The target is a helicase-related protein from Ligilactobacillus salivarius.

Target sequence: MKYLVSEERVKYVVEQSKYYGYDGDVLHGLVFVSRKEEADEIAKLLTKNGYPSQMLSGEDSQEQREQAIEKLKDGELTYLVTVDIFNEGIDIPFINQVIMMRKTESVIVFVQQLGRGLRKA

Starting minibinder sequence: EKKRKIQIILVLEDPMIIIRIKREIKNGEIELYIKAKLYIFNKKKEKESRKLYKKIMELVKKEFSKDAKIVSFEPSKEFEYI

In silico complex, binder last:
Amino acid sequence: MKYLVSEERVKYVVEQSKYYGYDGDVLHGLVFVSRKEEADEIAKLLTKNGYPSQMLSGEDSQEQREQAIEKLKDGELTYLVTVDIFNEGIDIPFINQVIMMRKTESVIVFVQQLGRGLRKA
Amino acid sequence: EKKRKIQIILVLEDPMIIIRIKREIKNGEIELYIKAKLYIFNKKKEKESRKLYKKIMELVKKEFSKDAKIVSFEPSKEFEYI
Repeated sequence: MKYLVSEERVKYVVEQSKYYGYDGDVLHGLVFVSRKEEADEIAKLLTKNGYPSQMLSGEDSQEQREQAIEKLKDGELTYLVTVDIFNEGIDIPFINQVIMMRKTESVIVFVQQLGRGLRKA
Repeated sequence: EKKRKIQIILVLEDPMIIIRIKREIKNGEIELYIKAKLYIFNKKKEKESRKLYKKIMELVKKEFSKDAKIVSFEPSKEFEYI
């Protein structure tokens, strides 16, 4: 696996987010990735690039998750990075950006799932 | 409640494709503004990557138009080497 490819991916995410990526005054974002190990790496890379970020996973307690969401709300964190999709964060009213990171070869099923999610408010 | 505007960014890996979707709710109707770009790490895979990019963007247009209005659809025909 190419580490450079992951870092390049984060750089382009950051550029796209900064220039085109959200509605409102302050960025409050979620990043969905497919694997826990990837989530930790992406959170560290986002932080390195000036966007304080933290991973959330199924191993975190409810209290830890609530604390992370409060940090996101108050601006201490710019992104939360999690493995779950459409399960938790999409209904948080202050979120104004969602980034979904997937392998291109698996996108056909994912696009169908996302299309259904876009149909419902 | 419900968000009227949200930006969704799909970051696809190998080949890298970035798809940006602005979703707005206007008069009860979901409106989408879609842009995309292909990024190529391996010049030897350019032709294959372009074919896959085209297939994916056709799928995106087909699937998202089922219950939403695609107001703009701008998959870039230019690609960037990285």

All structures and outcomes here are computed predictions, and none has been tested by experiment.

The first step makes the swaps I9L and F64L, after which predicted affinity stands above that of the starting design. In the binder's first strand, L9 keeps the backbone hydrogen bonds to target V98 and M100, while its side chain stays against I99 and trades Q97 for S17. In the binder's helix, L64 reaches only target V111, whereas the larger phenylalanine also covered L114, G115 and L118. Neither swap can be credited separately, and both carry forward as the current lead.

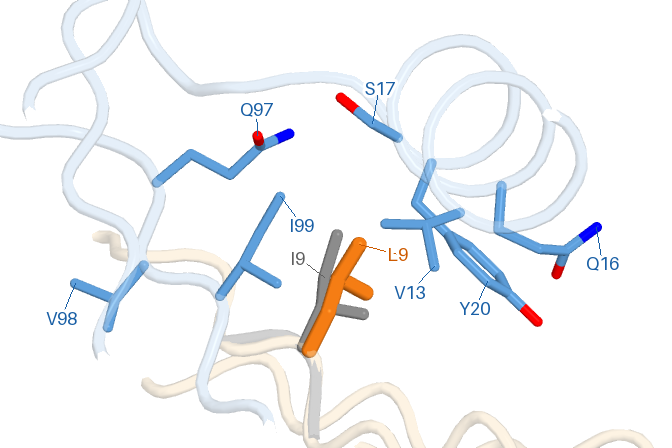
I9L is shown with the old side chain in gray, the new one in orange and target residues, including S17, Q97 and I99, in blue. Throughout, dashed lines are the polar contacts of just the one model drawn; the text goes by what most predictions agree on, which may be fewer bonds.

The next step combines L9A, I18E and L59I, and the predicted outcome is a large loss of binding. Binder A9 retains its backbone pairing but no longer reaches target S17. In the second strand, I18 lay against target V13 and Q16, while E18 only grazes the surface. Helix position 59 meets target I108 either way. The likely cost is thinner nonpolar packing at positions 9 and 18, with a charge placed beside a target valine.

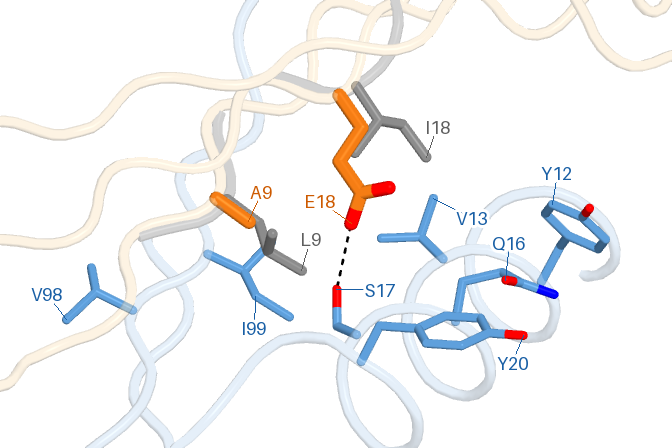
L9A and I18E are shown with target V13, Q16, S17 and I99.

The model suggests that I6L, E13H, P15A and E80L together leave affinity higher than before. First-strand L6 packs against target I95, N96 and Q97, where isoleucine met I90 and N96, and nearby binder R4 gains a hydrogen bond to the target's I95 backbone. Loop residue H13 exchanges backbone bonds with target R102 and T104 for one with R9. Binder A15 and L80 make no lasting contact, although E80L removes a negative charge near target E15. Better strand seating and less repulsion may both contribute, and all four swaps join the current lead.

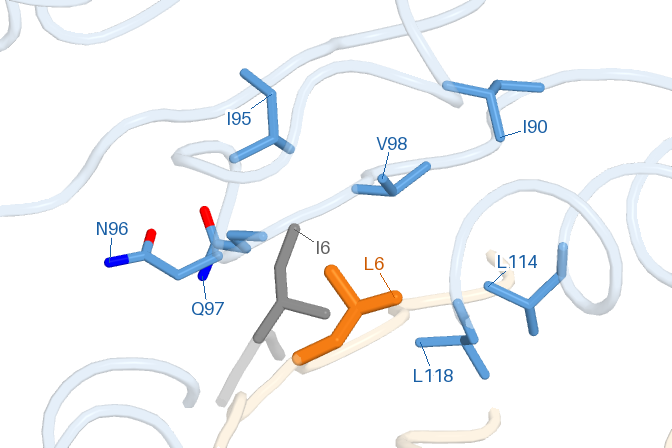
I6L is shown with target I90, I95, N96 and Q97.

For the variant with Q7S, L12W, M16W and R23D, computed affinity declines. First-strand S7 keeps its backbone pairing but loses glutamine's hydrogen bond to target Q97, bonding to G21 instead. Second-strand D23 cannot replace the hydrogen bonds that arginine donated to the target backbone at L118, K120 and A121. Both tryptophans find packing, W12 on target V107 and W16 on target Y12, V13 and Q16, but this apparently does not compensate.

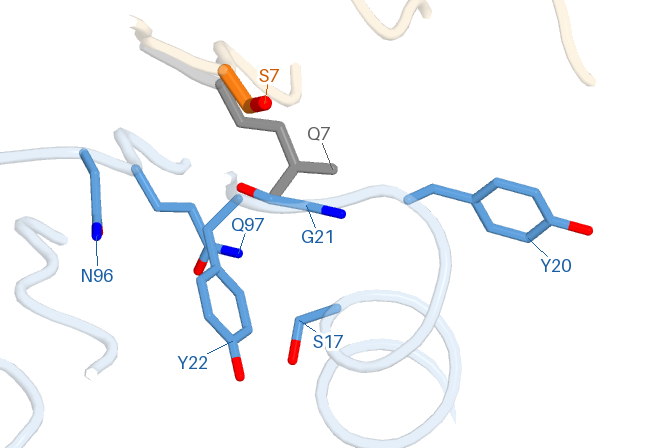
Q7S is shown with target S17, G21, N96 and Q97.

The swaps R4A, I21M, F41E and E63N are predicted to render the binder less potent at binding the target. Alanine at first-strand position 4 gives up arginine's hydrogen bonds to the target backbone at I92 and I95, along with its packing on P93. Binder M21 moves from target L118 to L114, loop residue E41 forms a salt bridge with target R9, and N63 bonds to target Q112. The lost arginine contacts plausibly outweigh these additions.

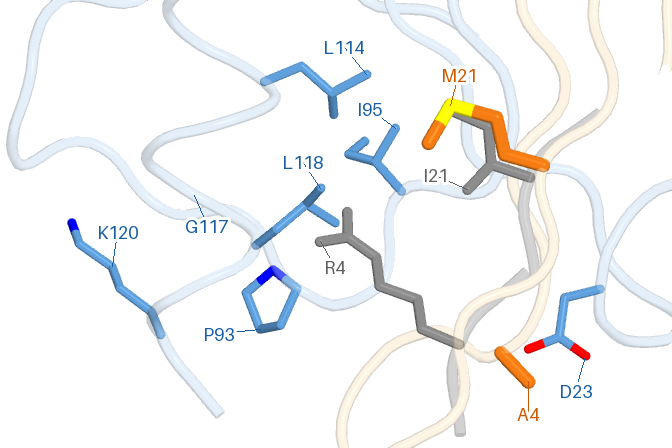
R4A and I21M are shown with target P93, I95, L114 and L118.

The set E1L, R20W and Y39V matches the current lead in predicted binding and is not kept. Second-strand W20 does much what arginine did, lying against target Y20 and hydrogen bonding to its backbone. Third-strand V39 touches target Y12 in place of Y20, and the binder's first residue is hardly engaged in either form. The preserved contacts at position 20 may explain the even result.

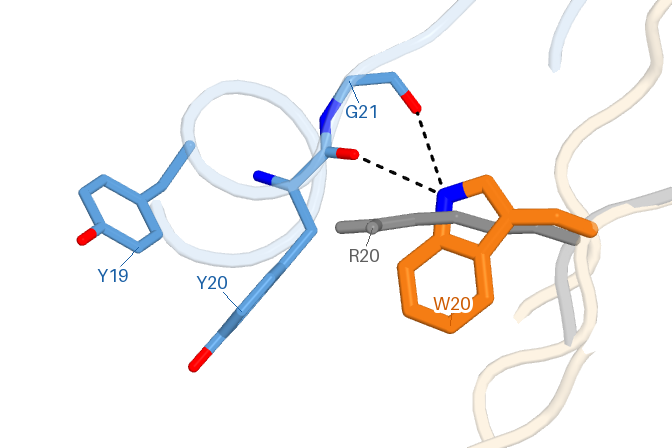
R20W is shown with target Y19, Y20 and G21.

Modelled affinity after R20D, R23V, Y39Q and L59M stands level with that of the current lead, which stays in place. Binder positions 20 and 39 both release target Y20, and V23 replaces arginine's hydrogen bonds with nonpolar contact on target L118. In the helix, the longer M59 spreads from target I108 to V107 and V111 as well. Either the added packing offsets the losses or those contacts contribute little.

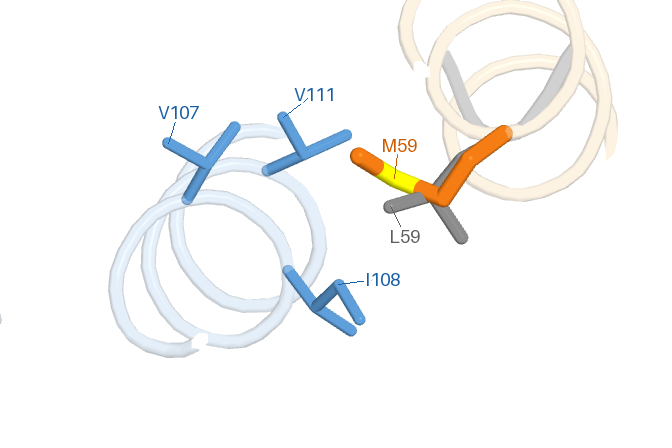
L59M is shown with target V107, I108 and V111.

The expected outcome of L10V, R20W and D67W is no real change in binding, and none is retained. The shorter V10 in the first strand holds target V107 but loses M100, while W20 again rests on target Y20. In the helix, W67 exchanges a salt bridge with target R119 for broad contact across G115, L118 and R119, which may roughly balance what is lost.

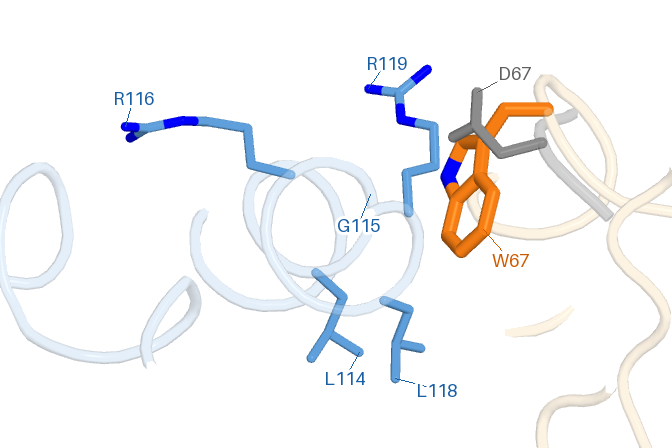
D67W is shown with target G115, L118 and R119.

With L10R and I82S, the model puts affinity far lower than before. Binder L10 sat against target M100 and V107, whereas R10 finds no stable partner. The binder shifts, and its second-strand I17 now pairs with the backbone of target M100. Terminal S82 still touches target Y12, so the likelier cause is a charged side chain at a nonpolar site.

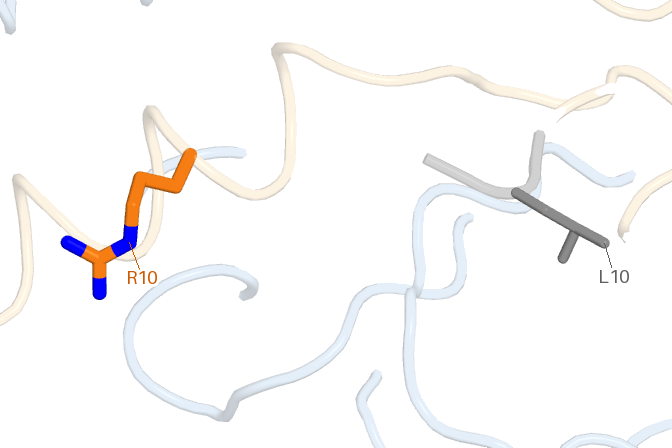
L10R is shown with the old binder laid onto the new pose and no target residue near enough to draw.

For the L9I and M16L variant, predicted affinity holds steady, and the current lead is unchanged. Binder I9 loses target S17 but preserves the backbone pairing and the packing on V13, Q97 and I99. Second-strand L16 adds target Y12 to its contact with V13. Since this step restores the starting residue at position 9, either aliphatic side chain seems to fit there.

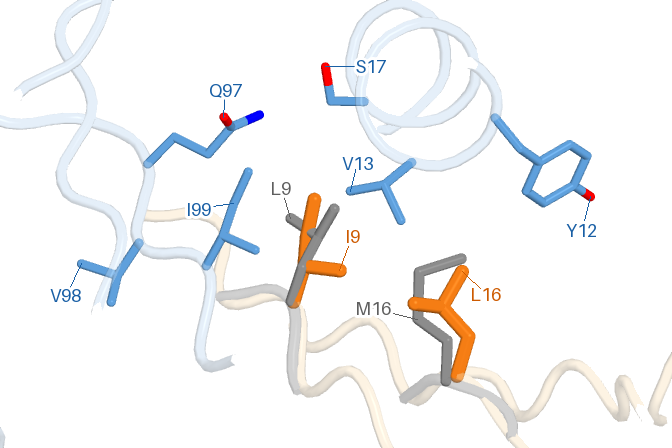
L9I and M16L are shown with target Y12, V13, S17 and I99.

The pair L6V and L9P renders the binder far less potent in modelled binding. Proline lacks the amide hydrogen needed for strand pairing, and position 9 loses its backbone bonds to target V98 and M100. Binder V6 comes away from target I95, N96 and Q97, and the binder settles differently, again pairing I17 with target M100. Disruption of the first strand by proline is the most plausible explanation.

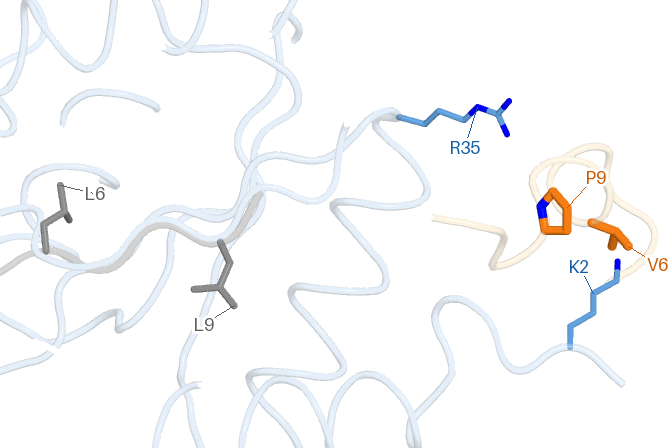
L9P and L6V are shown with target K2 and R35, with the old binder laid onto the new pose.

The set I8M, I21L and L32I underperforms the current lead by a wide margin in predicted binding. First-strand I8 rested on target F110 and L114, but M8 has no persistent contact. The binder repositions, with second-strand L21 leaving target L118 to pair with the backbone of N96, while third-strand I32 stays on target L118. Losing a β-branched residue at position 8 may weaken the first strand, though the contacts do not settle why such mild swaps cost so much.

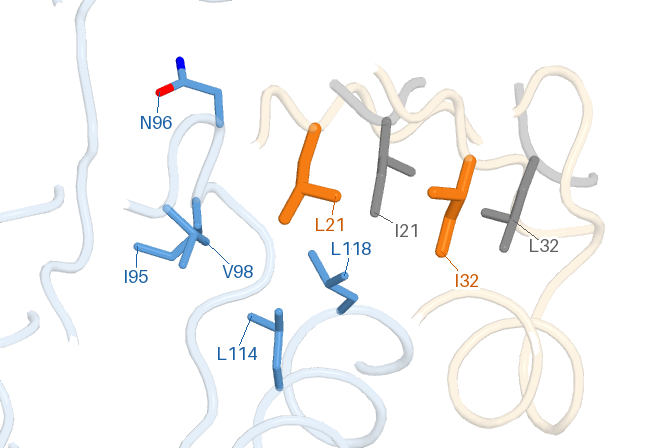
I21L and L32I are shown with target N96, L114 and L118.

Computed affinity after K5P, L9F, L10I and R20H stands below that of the current lead. Binder P5 loses lysine's salt bridge to target D23, I10 loses packing on target M100, and H20 touches target Y20 without the earlier hydrogen bond. Binder F9 keeps the backbone pairing and reaches target Q16 in place of S17. Several small losses may add up, perhaps with strain from proline in the strand.

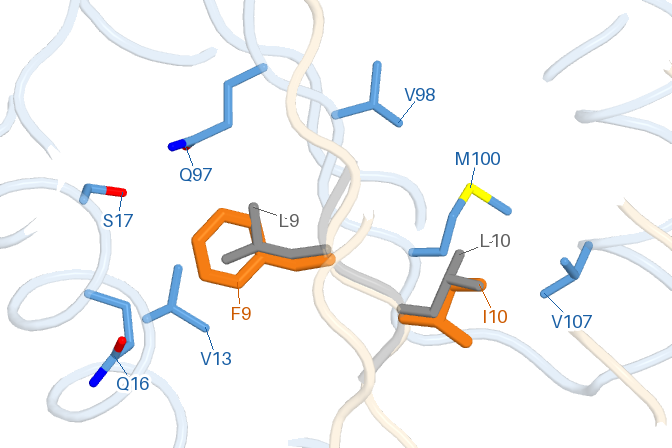
L9F and L10I are shown with target V13, Q16, M100 and V107.

The predicted outcome of R4V and I56P is a large loss of binding. Binder V4 cannot supply arginine's hydrogen bonds to the target backbone at I92 and I95. Helix residue I56 only brushed target V107, and P56 touches T104 as the binder moves on the target. Proline probably distorts the helix, compounding the loss at position 4.

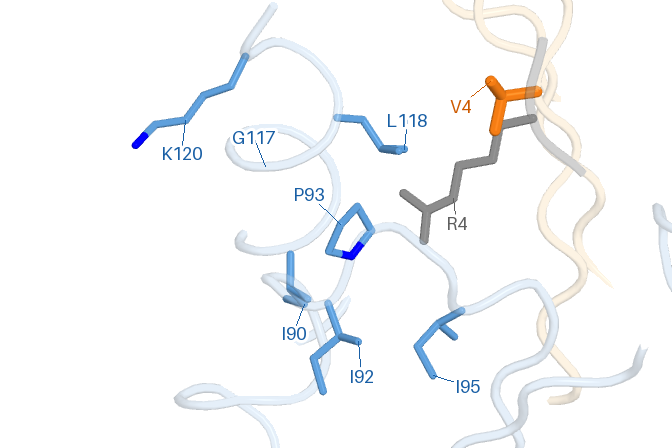
R4V is shown with target I92, P93 and I95.

The model suggests that R4Y and E63D leave affinity where it was, and neither is adopted. Binder Y4 retains a hydrogen bond to the backbone of target I95 and packs against I95 and L118. In the helix, D63 stays on target Q112 and bonds to the backbone at L114 and G115. Unlike alanine or valine, tyrosine has both reach and a hydrogen bond donor, which may be what position 4 needs.

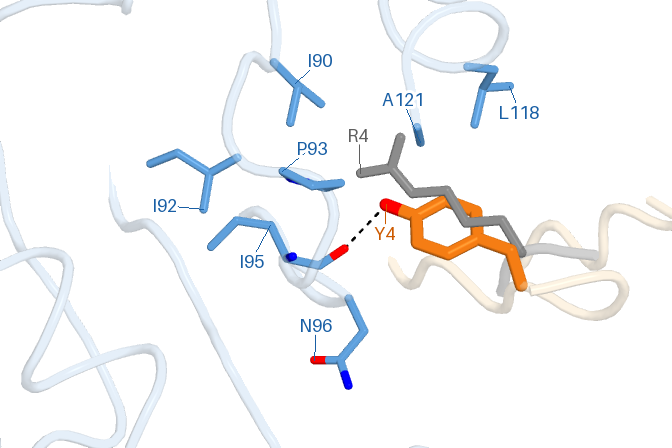
R4Y is shown with target I92, P93, I95 and L118.

For the variant with E1S, I8V and E63S, predicted affinity improves. Where glutamate simply lay against target V111 and Q112, the small S63 hydrogen bonds to the backbone of both. Binder V8 remains β-branched and keeps target F110 while giving up L114, and neighboring binder L10 now also reaches F110. Binder S1 has no lasting contact. The new bonds and adjusted packing are plausible contributors, though neither is isolated, and all three swaps enter the current lead.

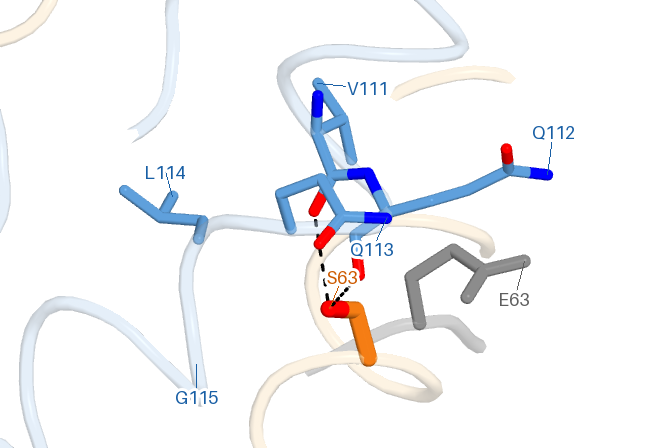
E63S is shown with target V111, Q112 and G115.

Together, L12I, F41H, L52D and D67I are expected to render the binder less potent at binding the target. Loop residue I12 loses leucine's contact with target V107, and H41 replaces packing on target R9 and Y12 with a hydrogen bond to R9. In the helix, D52 leaves target T104, and I67 forfeits the salt bridge to target R119. That bridge also disappeared in the level D67W variant, so reduced packing may matter more here.

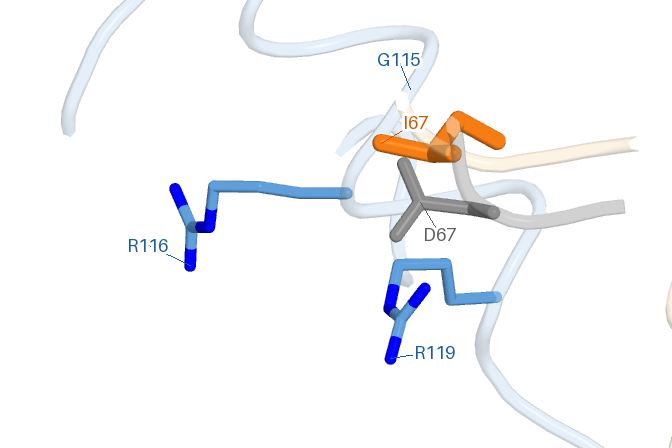
D67I is shown with target G115, R116 and R119.

The pair Q7N and L10D underperforms the current lead in computed binding. Binder N7 loses the hydrogen bonds to target S17, N96, Q97 and V98, and D10 leaves the nonpolar patch of target M100, V107 and F110. The binder shifts so that its second strand takes over the pairing. As with L10R, the cost of burying a charge at position 10 is a likely cause.

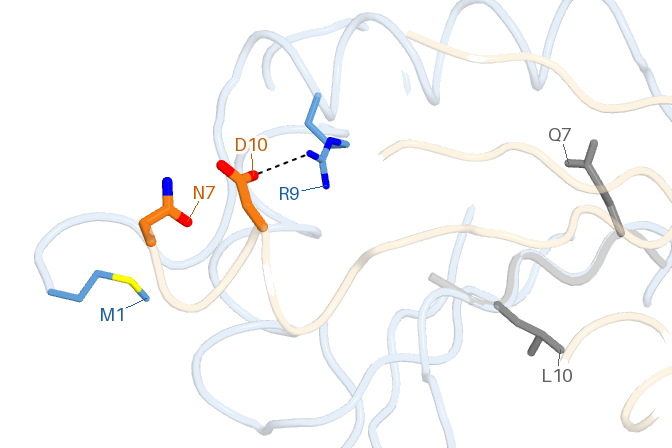
Q7N and L10D are shown with target M1 and R9, with the old binder laid onto the new pose.

The best design overall carries E1S, I6L, I8V, I9L, E13H, P15A, E63S, F64L and E80L. It is predicted to bind far better than the starting design, and its interface is modelled with confidence.

Final sequence: SKKRKLQVLLVLHDAMIIIRIKREIKNGEIELYIKAKLYIFNKKKEKESRKLYKKIMELVKKSLSKDAKIVSFEPSKEFLYI

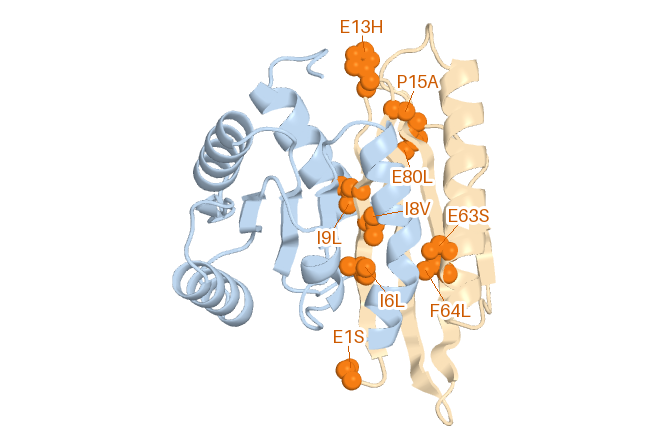
The whole final complex is shown with the target in pale blue, the binder in pale orange and side chains that differ from the start as orange spheres.

The predictions favor a binder whose first strand pairs with the target's strand, with binder positions 7, 9 and 11 bonding to the backbone of target N96, V98 and M100. Because the swaps come in groups, the preferences at single positions are inferences. Position 9 suits leucine or isoleucine against target V13 and I99, and position 10 suits leucine against target M100, V107 and F110, with valine tolerated. The favored strand also has leucine at 6, glutamine at 7 to bond with target Q97, and valine or isoleucine at 8. Position 4 favors a long hydrogen bond donor, arginine or tyrosine, that reaches the target backbone at I95.

Around this strand, the predictions favor nonpolar binder residues at 16 and 18 along the target helix bearing V13 and Q16, and at 52, 59, 60 and 64 along the target helix from T104 to L114. Serine at binder position 63 adds hydrogen bonds to that helix's backbone, while positions 20 and 39 accept varied side chains. The changes to avoid are a charge at binder position 10, alanine at 9 together with an acid at 18, a short nonpolar residue at 4, the combination of I8M, I21L and L32I, and proline in the first strand or the helix.